# Mutating a nanobody against a Hyphomonas DUF465 protein

The surface covered by the starting nanobody was a helical face of the DUF465 domain-containing protein from Hyphomonas, where alanines, leucines and an isoleucine lay among charged and polar residues. Every structure and outcome here was predicted, and none was measured.

Target sequence: MPPSFQVLIGEFPEAFERILELESVDPDFARLAREYDSINAALQLFETSIDPMPASHQMDLRRRKTYLKHKISTRLAA

Starting nanobody: QVQLQESGGGLVQAGGSLRLSCAASGSTSSIFIVGWYRQAPGKLRELVAAIYTGGFAYYADSVKGRFTISRDNAKNTVYLQMNSLKAEDTAVYYCNAYSRVGGRMYSYWGQGTQVTVSS

Modelled complex:
């Protein structure tokens, strides 16, 4: 299982097989999933880091995360 | 292991432009953020811009509209286009990358490149 989809599977467990299929056949979905994973990794990093992220950067990341989650959810429901 | 090499710094007149490059080598496929930081003498290092896998970009308020971060995946190189430079942009600019391998995150830094903006 690619590491980039572990967060997605946790958030959409009922869509496990669909996530794996879309990642393998749809390059646009794969890019969305990788971006979502990188945003979550950044947020996790700054929760545990002594090198703090500016508040504006953290807000931008959370806004981007919400947008990506919505796009991914829409693709999984279709 | 990731190695980062900055280039493109130099002396430039206020209002001018420079493009910085950060070339990455080694295990680059695991990189998920590349950022540009700057540090002026006597100041803390500050994040200027960052680019994420997928192309999302962040800019500090002090550089929005003047600086653009971009990536060439074929060359494993991240660029910082700096336009309308001001004296306060004078600093050593550092490239930084975070990678994620096996659930662990690693940070890498370049050696820095000097940017000097003359009035």
């Amino acid at each position: 299982m690619p590491p980039s989809f572990q967060v997605l599977i946790g958030e959409f467990p009922e869509a496990f097989e669909r996530i794996l299929e879309l990642e393998s056949v749809d390059p646009d979905f794969a890019r969305l999933a990788r971006e979502y994973d990188s945003i979550n990794a950044a947020l996790q990093l700054f929760e545990t880091s002594i090198d703090p992220m500016p508040a504006s950067h953290q807000m931008d990341l959370r806004r981007r995360k919400t947008y990506l989650k919505h796009k991914i959810s829409t693709r999984l429901a279709a | 292991q990731v190695q980062l090499q900055e280039s493109g710094g130099g002396l430039v007149q206020a209002g001018g432009s420079l493009r910085l490059s950060c070339a990455a080598s080694g295990s680059t496929s695991s990189i998920f953020i590349v950022g540009w930081y700057r540090q002026a003498p006597g100041k803390l290092r500050e994040l200027v811009a960052a680019i994420y896998t997928g192309g999302f970009a962040y800019y500090a308020d002090s550089v929005k509209g003047r600086f653009t971060i971009s990536r060439d995946n074929a060359k494993n190189t991240v660029y910082l286009q700096m336009n309308s430079l001001k004296a306060e942009d004078t600093a050593v600019y550092y490239c930084n990358a975070y990678s994620r391998v096996g659930g662990r995150m690693y940070s890498y830094w370049g050696q820095g490149t000097q940017v000097t903006v003359s009035s």

Numbering is sequential along each chain, with no antibody scheme. Each round mutated the best design so far, called the reference.

## Round 1: p.Phe32His + p.Phe56His + p.Met105Trp

Relative to the starting design, predicted binding deteriorated. Binder Phe32 (CDR1) had covered target Ala41 and Ala42, binder Phe56 (CDR2) target Asp60, Leu61 and Arg64, and binder Met105 (CDR3) target Ala41, Gln44 and Leu45. Histidine may be too polar for those patches, but the variant could not be placed reliably.

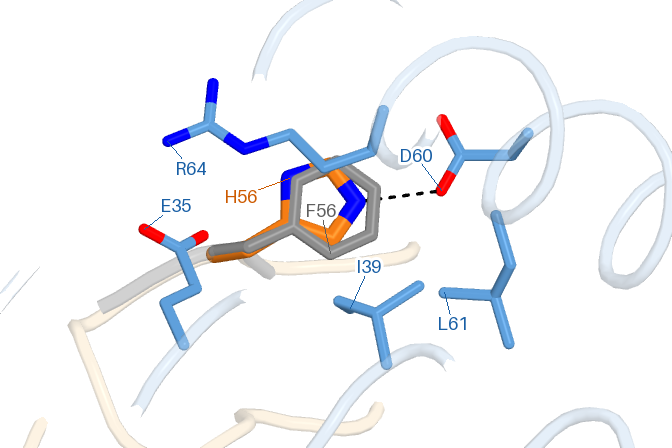
Binder p.Phe56His, old side chain gray and new orange, with target residues including Asp60, Leu61 and Arg64 in blue. Here and below, any dashes link polar atoms that lie close in one sampled model; the text goes by what most predictions agree on, which may be fewer bonds.

## Round 2: p.Thr53Val

Predicted binding under p.Thr53Val was improved, and this became the reference. The CDR2 threonine had rested against target Arg34, whereas valine only grazed Arg34, Glu35 and Ser38. Swapping a hydroxyl for a methyl may have eased burial, though the contacts did not explain the gain.

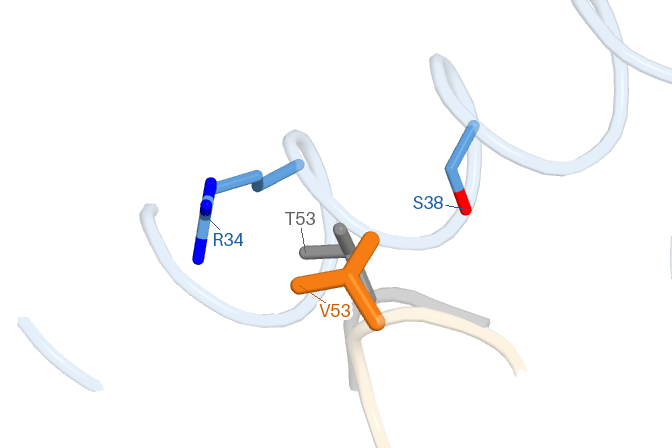
Binder p.Thr53Val beside target Arg34 and Ser38.

## Round 3: p.Met105Asn

Modelled with the target, this variant seemed no different as a binder and was not kept. Asparagine retained target Leu45 but gave up Ala41, and binder Arg100 lost its salt bridge to target Asp37. Neither lost contact appeared essential.

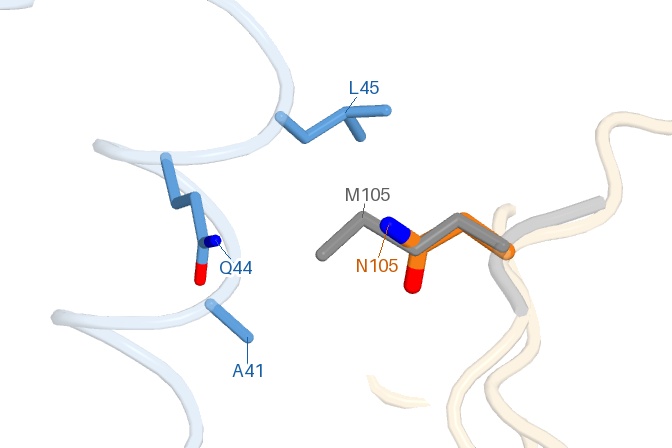
Binder p.Met105Asn beside target Ala41, Gln44 and Leu45.

## Round 4: p.Ser29Arg + p.Tyr52Val + p.Gly54Ser

Introducing these gave a steep decline in predicted binding, with no dependable pose. Binder Tyr52 (CDR2) had lain against target Ile39, Ala42 and Leu61 and hydrogen-bonded to His57. Binder Ser29 (CDR1) and Gly54 (CDR2) had merely brushed target Arg34 and Glu35, respectively. Losing the ring was a plausible but unproven cause.

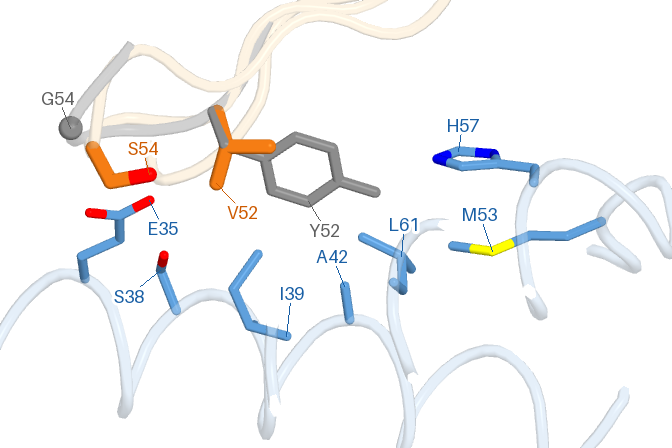
Binder p.Tyr52Val + p.Gly54Ser, laid onto the earlier pose, near target Glu35, Ile39, Ala42 and Leu61.

## Round 5: p.Ala57Thr

With p.Ala57Thr, the nanobody was expected to bind much as before, and the reference stood. Neither side chain at this CDR2 position made lasting contact with the target.

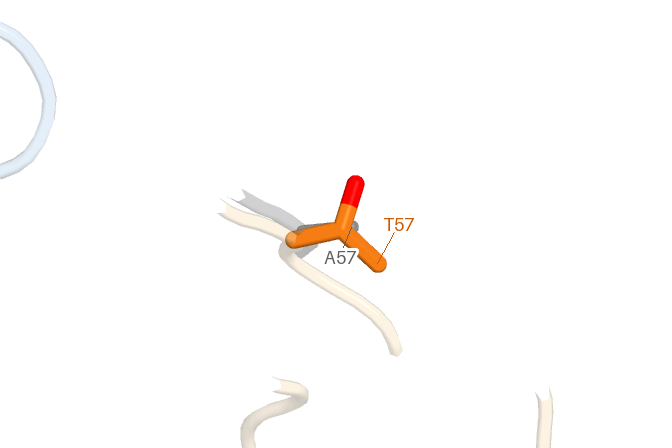
Binder p.Ala57Thr, with no target residue near enough to draw.

## Round 6: p.Phe32Thr + p.Tyr52Leu

Relative to the reference, this pair made the predicted interaction far weaker, and no trustworthy pose emerged. It removed one ring from target Ser38 and Ala41 and another from target Ile39, Ala42 and Leu61. Smaller side chains probably could not cover that stretch of helix.

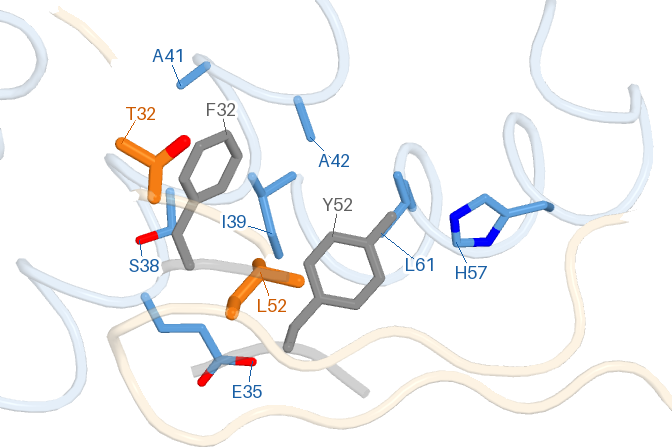
Binder p.Phe32Thr + p.Tyr52Leu near target Ser38, Ile39, Ala41 and Ala42.

## Round 7: p.Phe56Tyr + p.Met105Phe

Computed binding persisted about unchanged, so neither mutation was kept. Binder Tyr56 held target Leu61 and Arg64 but not Asp60, while binder Phe105 added target Gln44. Binder Tyr52 and Tyr98 also gained packing against target His57 and Phe46, respectively, without evident benefit.

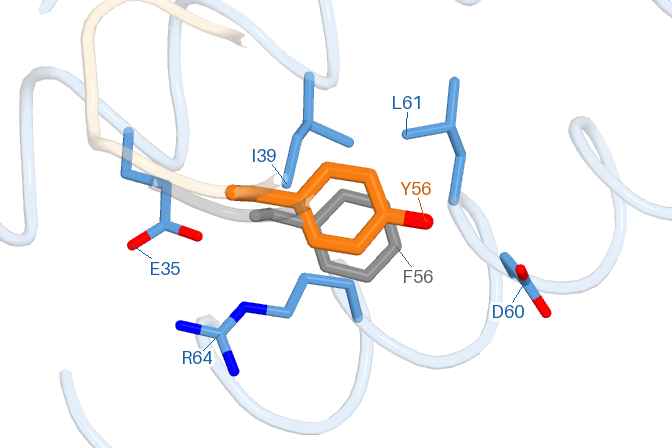
Binder p.Phe56Tyr beside target Asp60, Leu61 and Arg64.

## Round 8: p.Ile33Met + p.Tyr58Ser + p.Met105Asn

Predicted binding under this trio was greatly improved, and all three were carried forward. Binder residue 33 (CDR1) moved from target Ala42 to Phe46, a good partner for flexible, nonpolar methionine. Binder Tyr58 (CDR2) had hydrogen-bonded to target Ser56 and leaned on His57; serine bonded to His57 and also met Asp60. Binder Asn105 hardly reached target Leu45.

Backbone hydrogen bonds appeared from binder Leu47 to target His57 and from binder Tyr59 to target Ser56, although binder Tyr52 lost its hydrogen bond and Arg100 its salt bridge. The small serine may have let the backbone approach, but its contribution was not isolated.

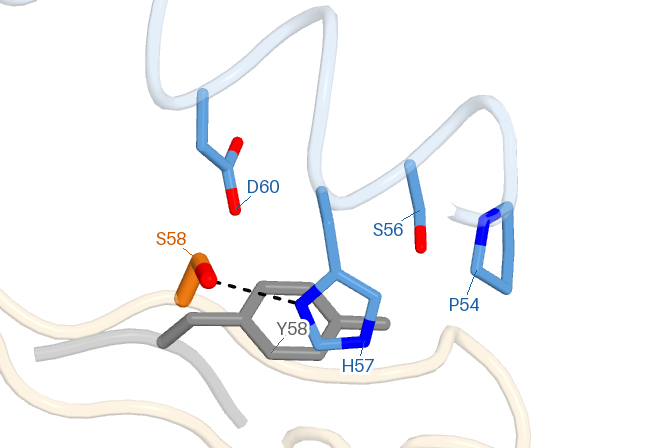
Binder p.Tyr58Ser beside target Ser56, His57 and Asp60.

## Round 9: p.Met33Ile + p.Gly54Leu

The modelled variant seemed a weaker binder and was dropped. Binder Ile33 touched target Ala42 and Phe46, and binder Leu54 reached target Arg31 and Glu35. However, binder Phe32 came off target Ser38 and binder Val53 off target Arg34, so bulk at position 54 may have displaced its neighbours.

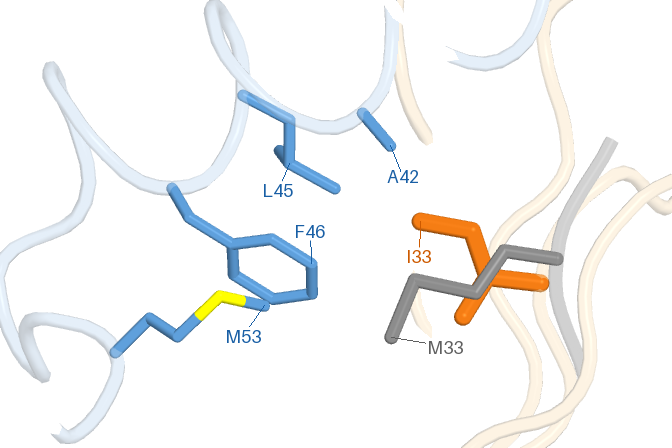
Binder p.Met33Ile near target Ala42 and Phe46.

## Round 10: p.Val53Ser + p.Phe56Leu

Introducing this pair brought a large decline in predicted binding. Serine traded valine's packing on target Arg34, Glu35 and Ser38 for a hydrogen bond to Ser38, and leucine lost target Asp60. Binder Leu47, Ser58 and Ala60 all lost hydrogen bonds to target His57, suggesting that the disturbance spread.

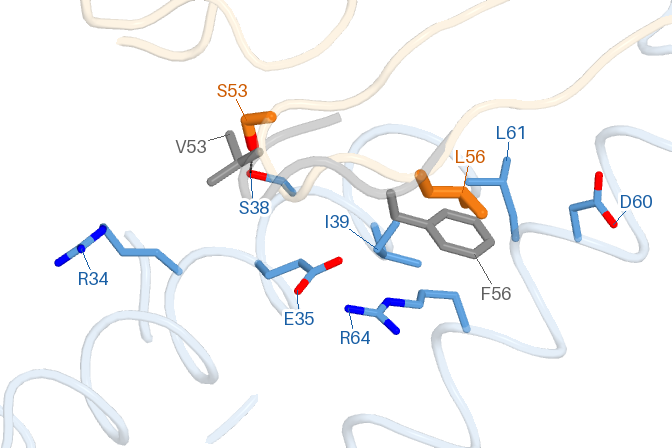
Binder p.Val53Ser + p.Phe56Leu near target Arg34, Ser38, Leu61 and Arg64.

## Round 11: p.Gly54Thr + p.Ser58Lys

With these, the nanobody was expected to bind far less avidly, and its placement was uncertain. Binder Gly54 had skimmed target Glu35, and binder Ser58 had fitted against target His57 and Asp60. Either site may have lacked room for a larger residue.

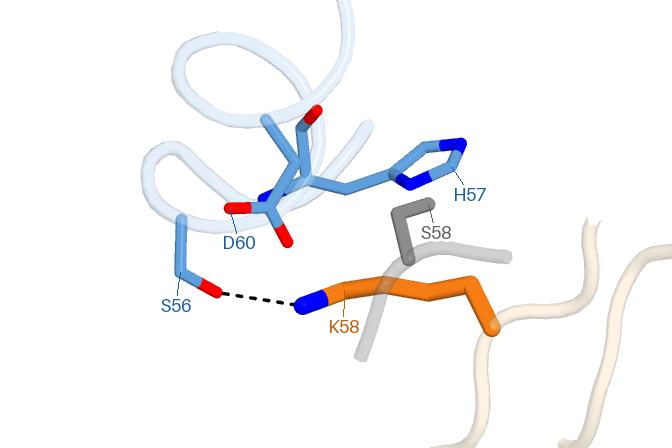
Binder p.Ser58Lys beside target Ser56, His57 and Asp60.

## Round 12: p.Phe32Met

Relative to the reference, p.Phe32Met made the computed interaction weaker. The ring had covered target Ser38, Ala41 and Ala42. Methionine met Ala41 and Leu45 and made a backbone hydrogen bond to Ser38, while binder Val53 left target Arg34. A flat ring probably suited the shallow patch of small residues better.

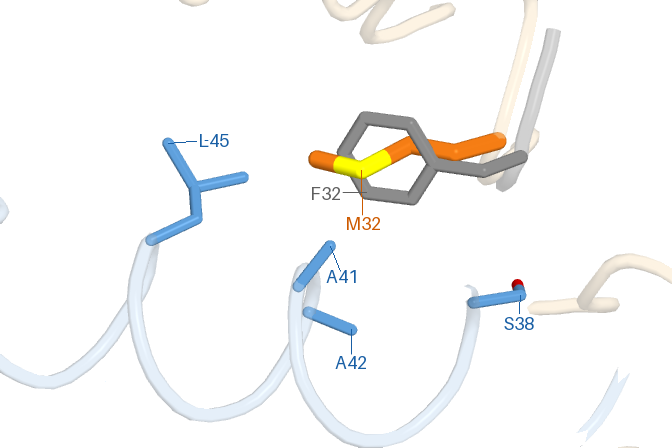
Binder p.Phe32Met beside target Ser38, Ala41, Ala42 and Leu45.

## Round 13: p.Phe32Tyr + p.Ser58Tyr

Predicted binding deteriorated sharply. Binder Tyr32 kept phenylalanine's contacts, while binder Tyr58 hydrogen-bonded to target Ser56 instead of His57. The binder's Tyr52 hydrogen bond and Arg100 salt bridge returned, but its Met33 left target Phe46 and its Leu47 lost the backbone bond to target His57. This resembled round 8 in reverse, hinting that position 58 needed to stay small.

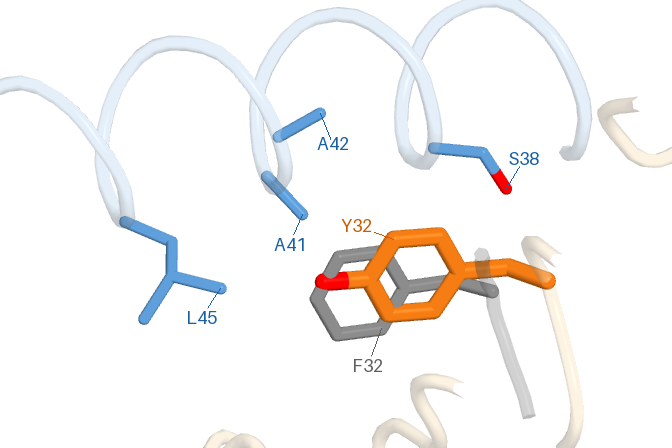
Binder p.Phe32Tyr beside target Ser38, Ala41 and Ala42.

## Round 14: p.Tyr52Phe + p.Phe56Trp

Modelled binding under this pair was impaired. Both rings kept their partners, and tryptophan added target Ile39. Binder Ser58 gained a hydrogen bond to target Asp60 but stopped packing against His57, and binder Tyr59 lost its backbone bond to target Ser56. The larger ring may have nudged that strand.

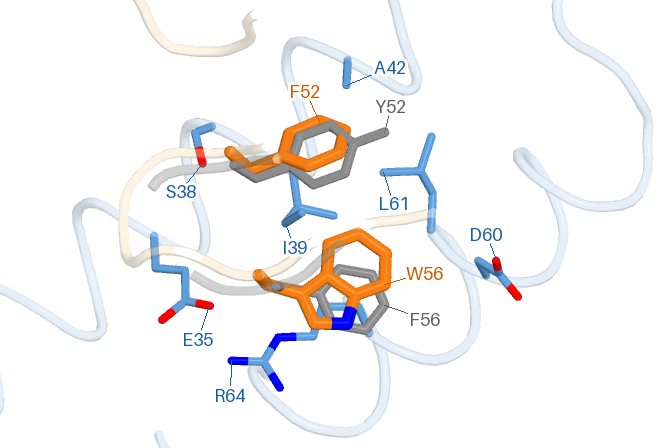
Binder p.Tyr52Phe + p.Phe56Trp near target Ile39, Ala42, Leu61 and Arg64.

## Round 15: p.Met33Val + p.Val53Thr + p.Tyr98Lys

In the model, this variant seemed a far weaker binder. Binder Val33 fell short of target Phe46, and binder Thr53 only skimmed target Arg34, Glu35 and Ser38. Binder Lys98 (CDR3) still met target Leu45 but brought a charge near it. All three reduced nonpolar character, a possible shared cause.

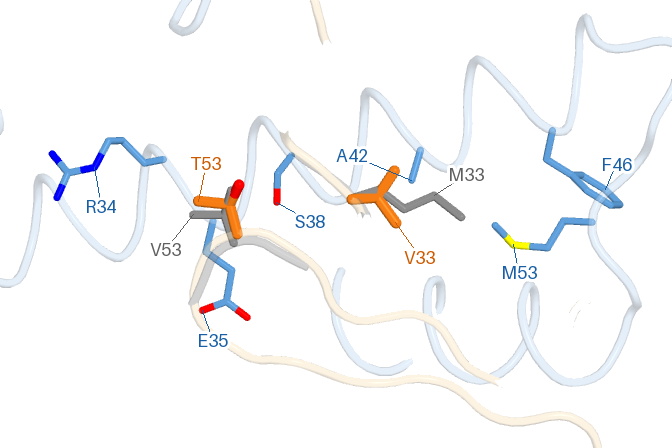
Binder p.Met33Val + p.Val53Thr near target Arg34, Ser38 and Phe46.

## Round 16: p.Gly54Asn + p.Gly103Met

Introducing these produced a large decline in computed binding. Binder Asn54 hydrogen-bonded to target Glu35 and the Arg31 backbone, and binder Met103 (CDR3) grazed target Pro3, where glycine had made no steady contact. Binder Arg100 lost a hydrogen bond to target Gln44. These contacts hardly explained the drop; the loops may have needed glycine's backbone freedom.

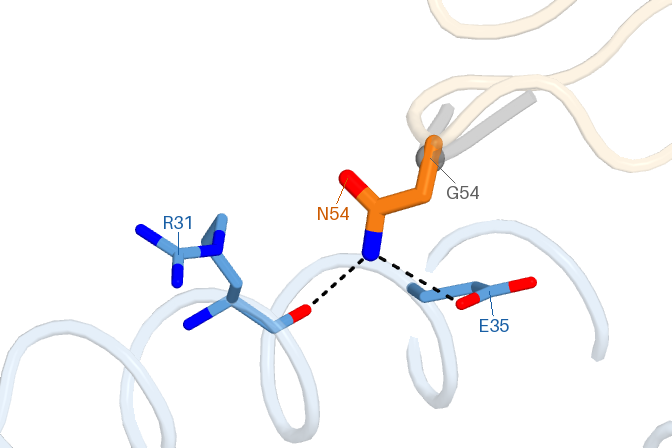
Binder p.Gly54Asn beside target Arg31 and Glu35.

## Round 17: p.Ala57Thr + p.Tyr98Val

With this pair, the nanobody was predicted to bind more avidly, and it became the reference. Binder Thr57 made no lasting contact, and binder Val98 kept target Leu45. Binder framework residues Leu44, Leu47 and Ala60 gained target Pro52, Phe46 and Pro54, respectively, though contacts with target Asp60 and Gln44 were lost. Since p.Ala57Thr alone had been neutral on an earlier reference, the smaller residue 98 plausibly let the framework settle closer.

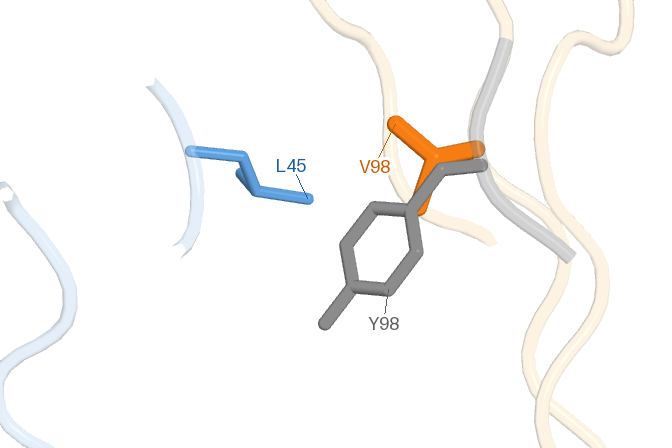
Binder p.Tyr98Val beside target Leu45.

## Round 18: p.Asn105Asp

This mutation made the predicted interaction neither stronger nor weaker, and the reference stood. Aspartate lost asparagine's faint touch on target Leu45, while binder Arg100 met target Ala41. The new charge presumably stayed in solvent.

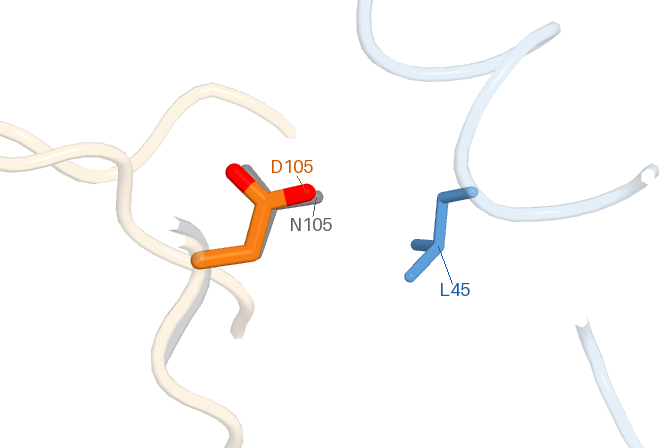
Binder p.Asn105Asp near target Leu45.

## Round 19: p.Val53Thr + p.Phe56Tyr

Against the reference, predicted binding deteriorated. Binder Tyr56 kept the ring's contacts and added a hydrogen bond to the backbone of target Asp60, but binder Thr53 loosened the packing on target Arg34 and Ser38. Round 2 made threonine the likelier cause.

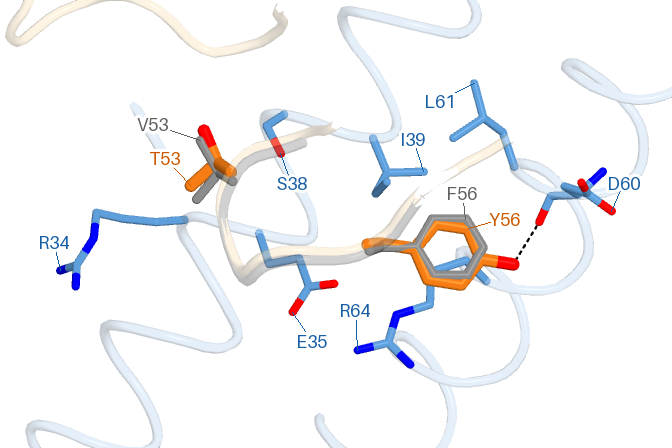
Binder p.Val53Thr + p.Phe56Tyr near target Arg34, Ser38, Asp60 and Arg64.

## The resulting design and what the target wants

The best design came from round 17 and was predicted to bind far better than the start. It carried p.Ile33Met + p.Thr53Val + p.Ala57Thr + p.Tyr58Ser + p.Tyr98Val + p.Met105Asn.

Final nanobody: QVQLQESGGGLVQAGGSLRLSCAASGSTSSIFMVGWYRQAPGKLRELVAAIYVGGFTSYADSVKGRFTISRDNAKNTVYLQMNSLKAEDTAVYYCNAVSRVGGRNYSYWGQGTQVTVSS

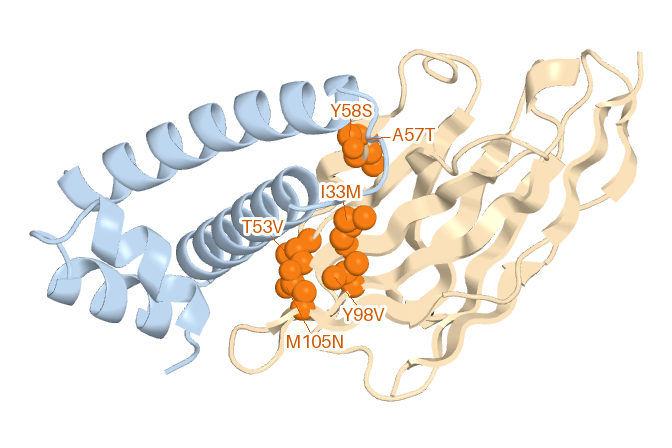
The final complex, target pale blue and binder pale orange, with mutated side chains as orange spheres.

The predictions favored three binder rings on the helices: Phe32 over target Ser38, Ala41 and Ala42; Tyr52 over target Ile39, Ala42 and Leu61; and Phe56 over target Asp60, Leu61 and Arg64. Beside them they favored nonpolar binder residues, with Val53 against target Arg34 and Ser38, Met33 against target Phe46, and a compact Val98 against target Leu45.

They also favored a small, polar Ser58 on the binder, bonded to target His57, with the framework lying close. That arrangement included backbone hydrogen bonds to target Ser56 and His57, packing on the target's Pro52 to Pro54 loop, and salt bridges from binder Arg45 and Lys64 to target Asp51 and Asp60, respectively. Binder positions 57 and 105 appeared tolerant.

On the binder, the predictions argued against removing the rings, placing polar residues at 53, enlarging 58 or replacing Gly54, even where new hydrogen bonds formed. Most of those warnings came from combined mutations, so the preferences for Phe32 and Val53, each tested alone, had the most direct support.